# Antibody mutations at a mixed charged and nonpolar site on a glutaredoxin domain protein

The target, a glutaredoxin domain-containing protein from unclassified Candidatus Peregrinibacteria, presents a site where acidic and basic side chains lie among nonpolar ones. An antibody Fv must cover the nonpolar surface without stranding those charges away from water. All structures here are computed, and each effect on binding reflects how a prediction model rates the interface, not a measurement.

Target sequence: MHTCLTMPTFDLYCFPHCVDCEMLKEELRRRKIPFSNHDVSSSAAELTSMKVLTEGIVHFPVLVVDKDTEHIRVAAGLEDAKWLL

Starting design: VH: EVQLVESGGGLVQPGGSLRLSCAASGFTIGDYRMSWVRQAPGKGLEWVANIGALGGKTYYLDSLKGRFTISRDNAKNSLYLQMNSLRAEDTAVYYCARKGRDPKSGLDPWGQGTLVTVSS VL: DIQMTQSPSSLSASVGDRVTITCRASQGIGRFLAWYQQKPGKAPKLLLYAVDKLGSGVPSRFSGSGSGTDFTLTISSLQPEDFATYYCQQNLELTYTFGQGTKVEIK

Computed backbone of the complex, before any changes:
Amino acid sequence: MHTCLTMPTFDLYCFPHCVDCEMLKEELRRRKIPFSNHDVSSSAAELTSMKVLTEGIVHFPVLVVDKDTEHIRVAAGLEDAKWLL
Amino acid sequence: EVQLVESGGGLVQPGGSLRLSCAASGFTIGDYRMSWVRQAPGKGLEWVANIGALGGKTYYLDSLKGRFTISRDNAKNSLYLQMNSLRAEDTAVYYCARKGRDPKSGLDPWGQGTLVTVSS
Amino acid sequence: DIQMTQSPSSLSASVGDRVTITCRASQGIGRFLAWYQQKPGKAPKLLLYAVDKLGSGVPSRFSGSGSGTDFTLTISSLQPEDFATYYCQQNLELTYTFGQGTKVEIK
Repeated sequence: MHTCLTMPTFDLYCFPHCVDCEMLKEELRRRKIPFSNHDVSSSAAELTSMKVLTEGIVHFPVLVVDKDTEHIRVAAGLEDAKWLL
Repeated sequence: EVQLVESGGGLVQPGGSLRLSCAASGFTIGDYRMSWVRQAPGKGLEWVANIGALGGKTYYLDSLKGRFTISRDNAKNSLYLQMNSLRAEDTAVYYCARKGRDPKSGLDPWGQGTLVTVSS
Repeated sequence: DIQMTQSPSSLSASVGDRVTITCRASQGIGRFLAWYQQKPGKAPKLLLYAVDKLGSGVPSRFSGSGSGTDFTLTISSLQPEDFATYYCQQNLELTYTFGQGTKVEIK
């Protein structure tokens, strides 16, 4: 019988020198969770994309699980983001 | 004052179609995620569909995909639910509801609901 | 799918009683939980969101607690107008799910 593992995807929205962002990145690396980093300070498009996902709230870090799927989960802020790990 | 008013419910035969409307006032409907939630007589709440604010992405209850379509007309400040291939189990009061601005926010306000009866 | 299970399905209580309703998620949802009150013939009304934040105009006798999978709605002193059905709802995923409801009847 086949076992098909669907690995969640992780997209992180942050800016340079964000302490909580660095804490979340370190936790992701410690758990060996691959993620895509989105720097909103260098791209208005990235900031806009994040705001669409958070329904307008700006509270870093923003972690998005399974982006572009029916099971998308969005957390804003370190404590909520850690819960998604 | 923020308000939602549904309309378009009624009696329809199995296999038929119906289009529900939800008129928003006191806020710009395109700025918020909007939902349809239904409640069969004597039963609990069941989420039907969402349409996102910016970008307009849609999500549906799996069993309704292909039959129901959520849409929004920002010029009319209105939300719609197109229901096709209706079945008896689709009989319910249909509510529109606005999601607040925060991933953890709830649905507020709700409309008064409109009854859809699917019966031969 | 994230399934939400409420307990009890119904209860009867006297005015002034402390009433507790529980809600369990089939997997962790953090604090992505809302509570709704629905009176007969009316639309649902948001009571609480993010576990413990009161909705607009909601009396302080309503409170919420929990995180992860286990959540509680408490009515500290039941009033006659609290006769209603209460629903929990997860909104961690955009495919929202509701508990089956808890009907509260006043003796």

Residues are numbered sequentially along each chain, not by an antibody scheme. Each variant is built on the working design, the best so far, and its mutations are kept only if it comes out ahead.

## 1. Heavy-chain Arg33Gln

Heavy-chain Arg33, in CDR-H1, forms a salt bridge with target Glu55. With glutamine there, predicted binding is far weaker. The complex has no reliable pose, plausibly because a neutral amide cannot balance the carboxylate.

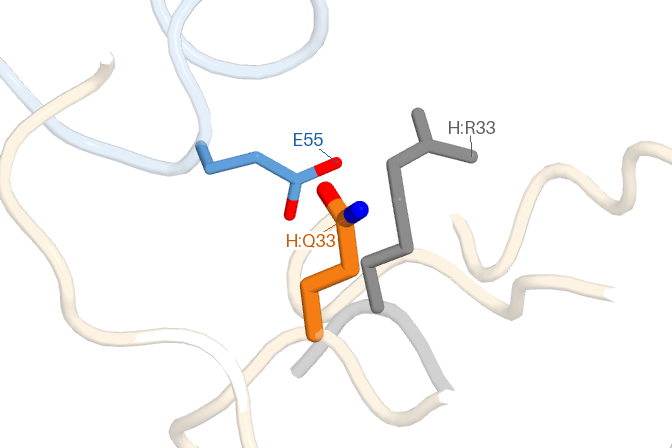
Heavy-chain Arg33Gln near target Glu55, with the old side chain gray, the new one orange and the target blue. Dashes in these pictures mark polar contacts in a single prediction; the discussion ignores those that don't recur across predictions.

## 2. Light-chain Gln27Asn and Leu94Met

Light-chain Gln27 (CDR-L1) hydrogen-bonds to target Arg73, and Leu94 (CDR-L3) rests against target Ile72. The variant scores below the working design. The shorter Asn27 makes no lasting contact, while Met94 still meets Ile72. Heavy-chain Tyr59 also loses target Glu70, and heavy-chain Lys99 loses target Glu55. Either mutation could be responsible.

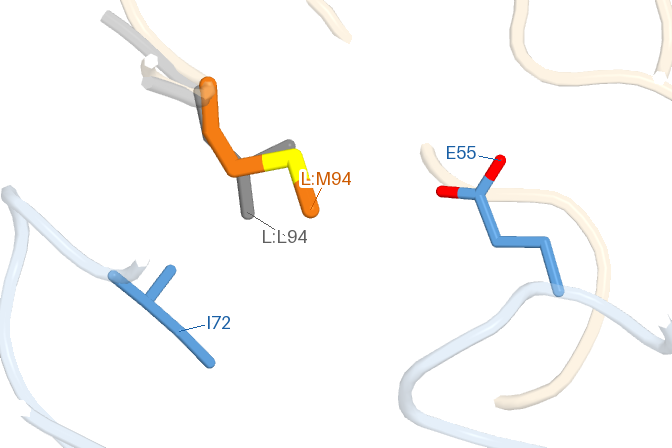
Light-chain Leu94Met with target Glu55 and Ile72.

## 3. Heavy-chain Leu54Ala and light-chain Gly30Phe

Heavy-chain Leu54 (CDR-H2) lies against target Val52, and light-chain Gly30 (CDR-L1) grazes target Trp83. This pair comes out far behind in the prediction. No dependable arrangement emerges, which could reflect lost nonpolar contact, crowding by the phenyl ring, or both.

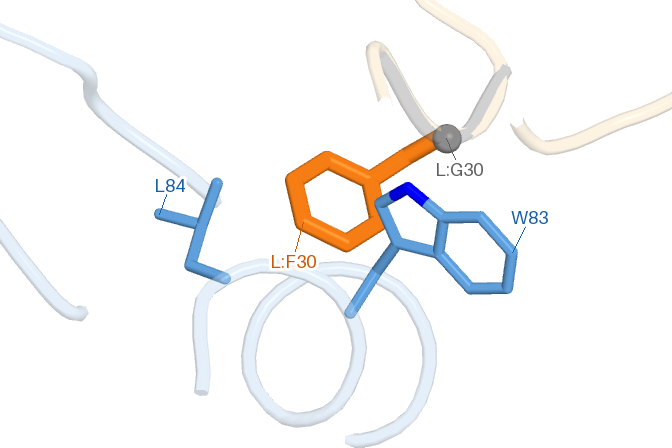
Light-chain Gly30Phe, laid onto the earlier design's pose, with target Trp83 and Leu84.

## 4. Light-chain Leu94Met

Light-chain Leu94, which contacts target Ile72, now becomes methionine on its own. The variant is inferior by the score. Met94 keeps that contact, but heavy-chain Lys99 loses its salt bridge to target Glu55, and heavy-chain Asp102 leaves target Ile57. Methionine may shift the fit without adding an interaction in return.

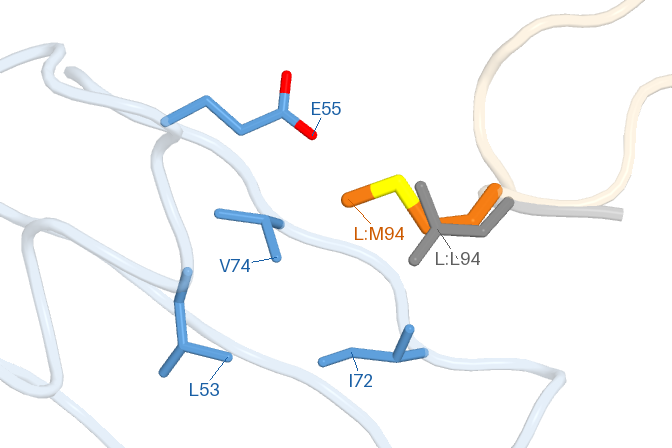
Light-chain Leu94Met with target Leu53, Glu55, Ile72 and Val74.

## 5. Heavy-chain Tyr59Trp and light-chain Leu94Asp

Heavy-chain Tyr59 (CDR-H2) packs against target Glu70 and Ile72, and light-chain Leu94 shares Ile72. Predicted binding falls sharply, and the model cannot place the Fv with confidence. The indole may be too large, or aspartate may be unwelcome beside a nonpolar residue in an acidic neighborhood.

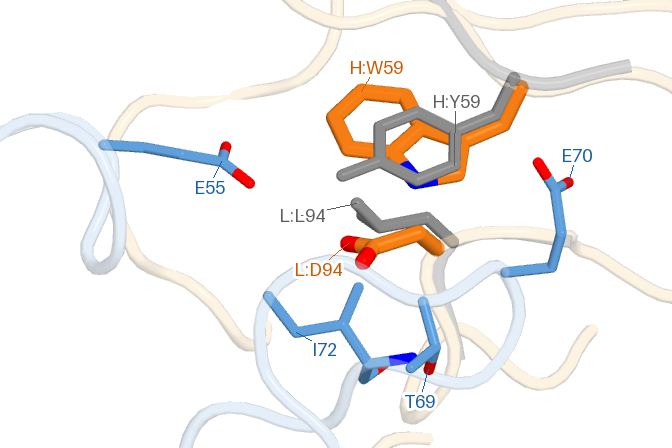
Heavy-chain Tyr59Trp and light-chain Leu94Asp, laid onto the earlier design's pose, with target Glu55, Thr69, Glu70 and Ile72.

## 6. Heavy-chain Pro103Ser and light-chain Leu94Lys

Heavy-chain Pro103 (CDR-H3) touches target Thr54 and Val74, while light-chain Leu94 touches target Ile72. Together the mutations score far below the working design. The pose is uncertain. Both put polar groups where nonpolar ones were packed, but their effects cannot be separated.

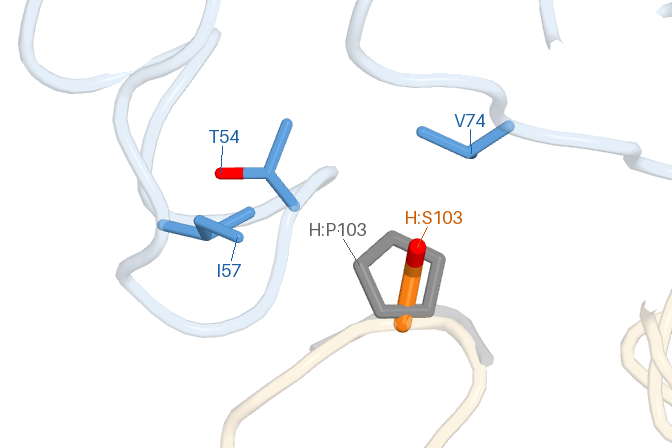
Heavy-chain Pro103Ser, laid onto the earlier design's pose, with target Thr54, Ile57 and Val74.

## 7. Light-chain Leu94Arg

Arginine replaces light-chain Leu94 beside target Ile72. Predicted binding is stronger, and this becomes the working design. Arg94 retains Ile72 and adds a hydrogen bond to the backbone of target Leu53, while heavy-chain Ala53 and Leu54 settle against target Glu55. The heavy-chain Lys99 and Asp102 contacts disappear, as with methionine, so they seem dispensable. The likely advantage is a side chain that packs along its stem and donates a hydrogen bond at its tip.

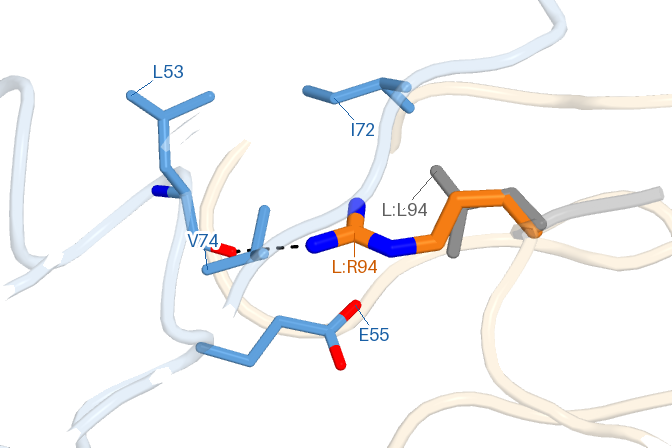
Light-chain Leu94Arg with target Leu53, Glu55, Ile72 and Val74.

## 8. Heavy-chain Arg33Asn and Lys104Met

Heavy-chain Arg33 and Lys104 (CDR-H3) pack and form salt bridges with target Glu55 and Asp80, respectively. The variant is far inferior by the score and yields no trustworthy pose. Removing both charges probably leaves the acids unpaired, although the share due to position 104 is unknown.

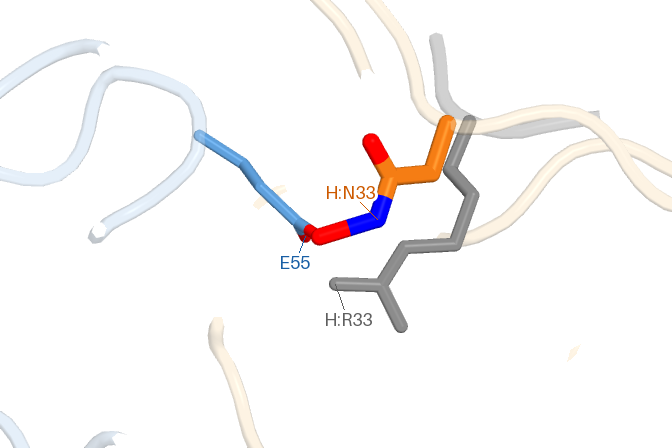
Heavy-chain Arg33Asn with target Glu55.

## 9. Heavy-chain Ile29Val

Heavy-chain Ile29 (CDR-H1) has no persistent target contact. Valine scores about level with it and is not kept. It makes no persistent contact either, so trimming a carbon here probably matters little.

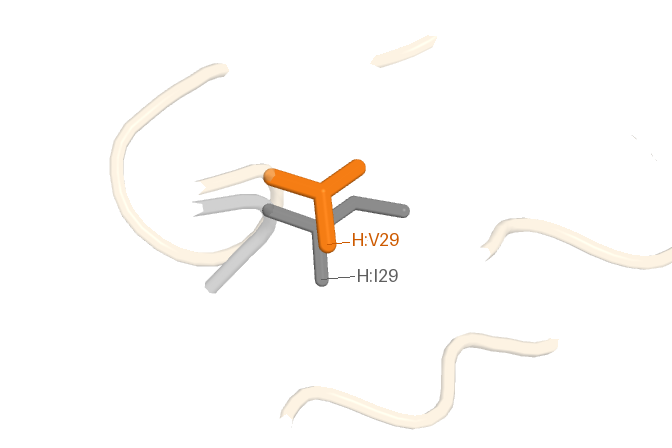
Heavy-chain Ile29Val, with no target residue close enough to draw.

## 10. Heavy-chain Ala53Leu and light-chain Gly30Pro

Heavy-chain Ala53 (CDR-H2) packs against target Glu55 and hydrogen-bonds to it through the backbone, while light-chain Gly30 skims target Trp83. The prediction puts this pair far behind. The new leucine still touches Glu55 and the proline meets Trp83, but the hydrogen bond is gone. Packing of heavy-chain Leu54 on Glu55 and Lys104 on target Asp80 is also lost. Either mutation may distort its loop.

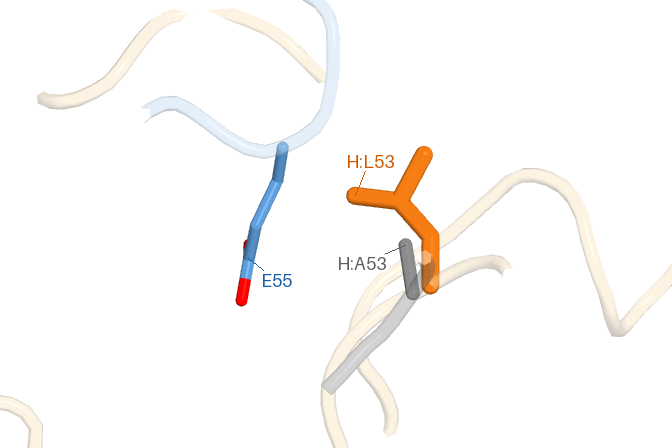
Heavy-chain Ala53Leu with target Glu55.

## 11. Heavy-chain Ile29Val and Gly52Leu

Heavy-chain Ile29 lies away from the target, and Gly52 (CDR-H2) only brushes target Glu55. The variant scores above the working design, and both mutations carry forward. Leu52 now packs against Glu55, and heavy-chain Asp62 no longer sits near the like charge of target Glu70. Since Ile29Val alone changes little, the gain probably comes from leucine filling space beside the glutamate.

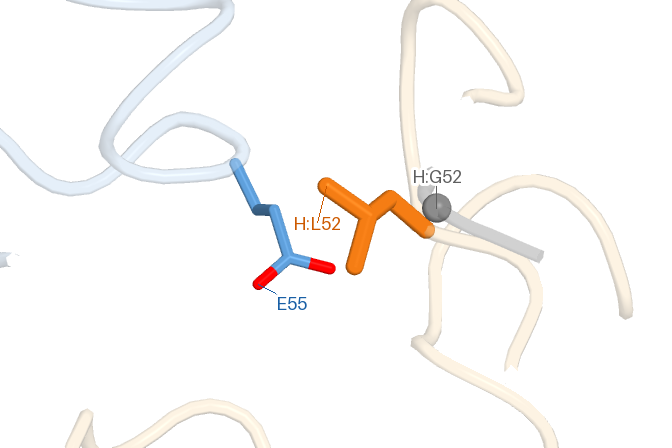
Heavy-chain Gly52Leu with target Glu55.

## 12. Light-chain Leu92Gly

Light-chain Leu92 (CDR-L3) nestles against target Arg73 and Leu84. Without its side chain, predicted binding is much weaker. Gly92 scarcely reaches Arg73 and loses Leu84. A new backbone hydrogen bond from light-chain Gly28 to Arg73 apparently cannot replace that packing.

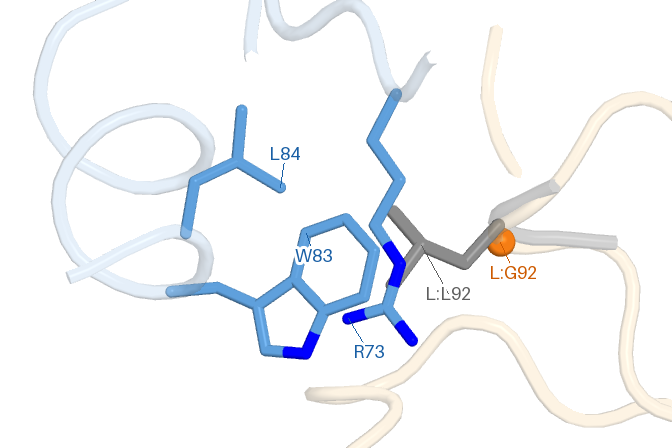
Light-chain Leu92Gly with target Arg73, Trp83 and Leu84.

## 13. Heavy-chain Arg33Lys

Heavy-chain Arg33 both packs against and ion-pairs with target Glu55. Lysine comes out behind in the prediction. The salt bridge survives, but this residue and heavy-chain Ala53 stop packing on Glu55, and heavy-chain Tyr59 loses target Ile72. The flat guanidinium group thus seems to supply shape as well as charge.

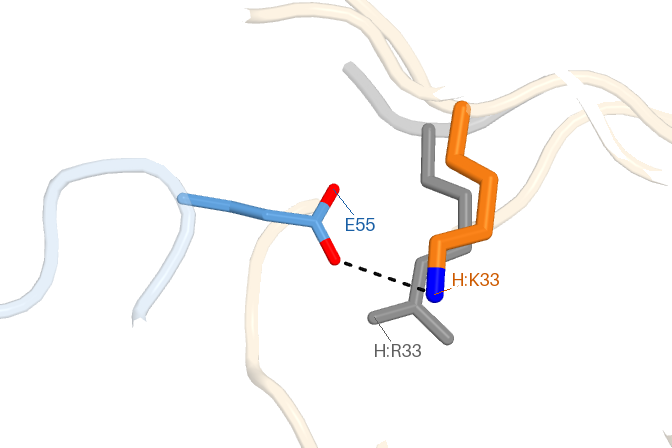
Heavy-chain Arg33Lys with target Glu55.

## 14. Light-chain Gly30Ser and Thr95Trp

Light-chain Gly30 and Thr95 (CDR-L3) make only glancing contact with target Trp83 and Glu70, respectively. By the score, the variant is markedly inferior. Ser30 remains peripheral, Trp95 meets target His71, and heavy-chain Lys104 and light-chain Arg31 reach Trp83. However, Lys104 and light-chain Phe32 stop packing against target Asp80, heavy-chain Asp102 approaches that like charge, and heavy-chain Tyr59 loses target Ile72. This rearrangement may explain the loss, though neither mutation is isolated.

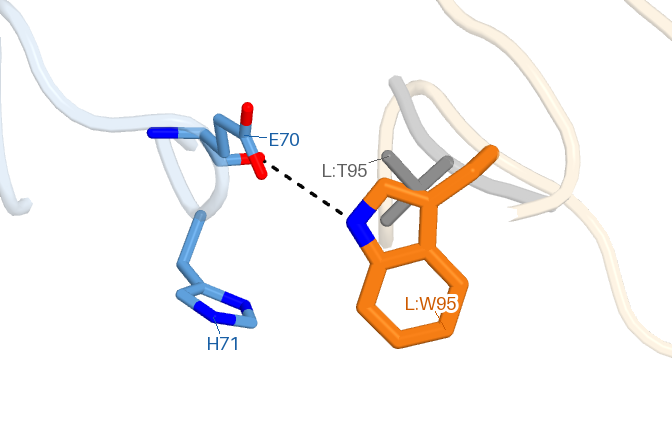
Light-chain Thr95Trp with target Glu70 and His71.

## 15. Light-chain Leu92Phe

Light-chain Leu92, against target Arg73 and Leu84, becomes aromatic. The variant scores far below the working design. Phe92 touches the same residues, so the contacts do not explain the result; the rigid ring may simply fit less well.

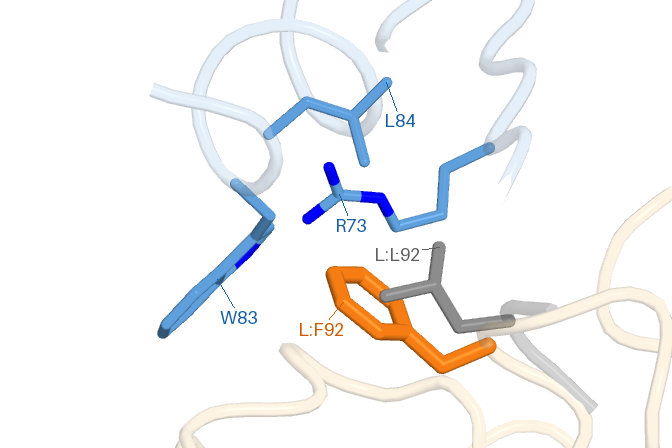
Light-chain Leu92Phe with target Arg73, Trp83 and Leu84.

## 16. Heavy-chain Pro103Leu

In the working design, heavy-chain Pro103 contacts target Ile57. Leucine comes out ahead in the prediction and is adopted. It spans target Thr54, Ile57, Val74, Ala75 and Ala76. Light-chain Phe32 also gains Ala75, although heavy-chain Tyr59 loses target Ile72. The longer, branched side chain likely covers this largely nonpolar patch more fully.

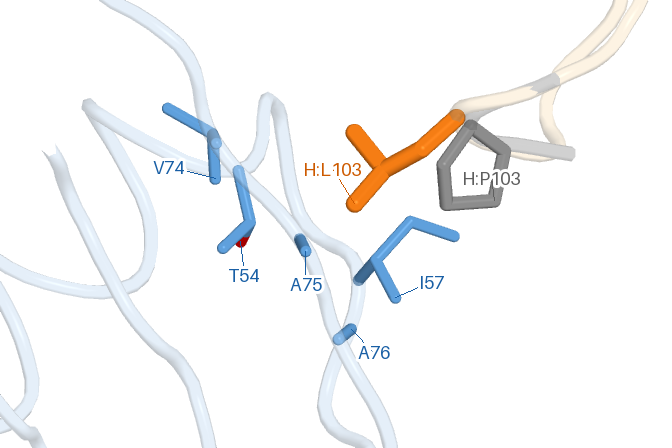
Heavy-chain Pro103Leu with target Thr54, Ile57, Val74, Ala75 and Ala76.

## 17. Light-chain Glu93Tyr

Light-chain Glu93 (CDR-L3) hydrogen-bonds to target His71 and packs against His71 and Arg73. Predicted binding is essentially unchanged with tyrosine, so glutamate stays. Tyr93 keeps the packing without the hydrogen bond, suggesting that the bond is minor or that the ring compensates.

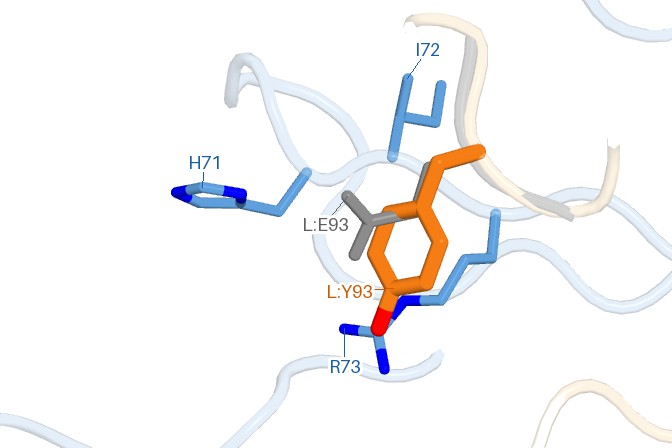
Light-chain Glu93Tyr with target His71, Ile72 and Arg73.

## The final design and what the target favors

Variant 16 is the best overall, combining heavy-chain Ile29Val, Gly52Leu and Pro103Leu with light-chain Leu94Arg. Its interface is confidently modelled, and predicted binding is far stronger than at the start.

Final design: VH: EVQLVESGGGLVQPGGSLRLSCAASGFTVGDYRMSWVRQAPGKGLEWVANILALGGKTYYLDSLKGRFTISRDNAKNSLYLQMNSLRAEDTAVYYCARKGRDLKSGLDPWGQGTLVTVSS VL: DIQMTQSPSSLSASVGDRVTITCRASQGIGRFLAWYQQKPGKAPKLLLYAVDKLGSGVPSRFSGSGSGTDFTLTISSLQPEDFATYYCQQNLERTYTFGQGTKVEIK

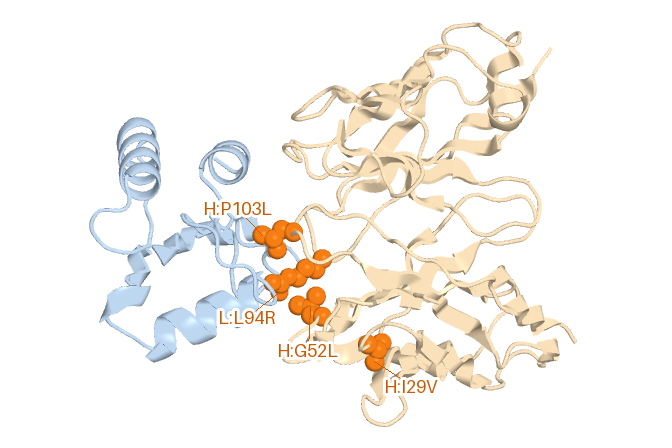
The final complex, with the target pale blue, the binder pale orange and side chains that differ from the start as orange spheres.

At target Glu55, the predictions favor arginine at heavy-chain 33, with leucine at 52 packing alongside and Ala53 providing a backbone hydrogen bond. They favor leucine at heavy-chain 103 for the patch around target Ile57 and Val74, and at light-chain 92 for target Arg73 and Leu84. Light-chain 94 does best with arginine, which covers target Ile72 and reaches the Leu53 backbone. Heavy-chain Lys104 and Lys65 pair with target Asp80 and Glu70, though neither is tested alone. Heavy-chain 29 and light-chain 93 tolerate the mutations tried.

The predictions disfavor glutamine or even lysine at heavy-chain 33, glycine or phenylalanine at light-chain 92, and methionine at light-chain 94. Replacing light-chain Gly30 warrants caution, though it is only tested in pairs. Added bulk is favored where it fills available space while leaving the salt bridges and packing around target Glu55 and Asp80 intact.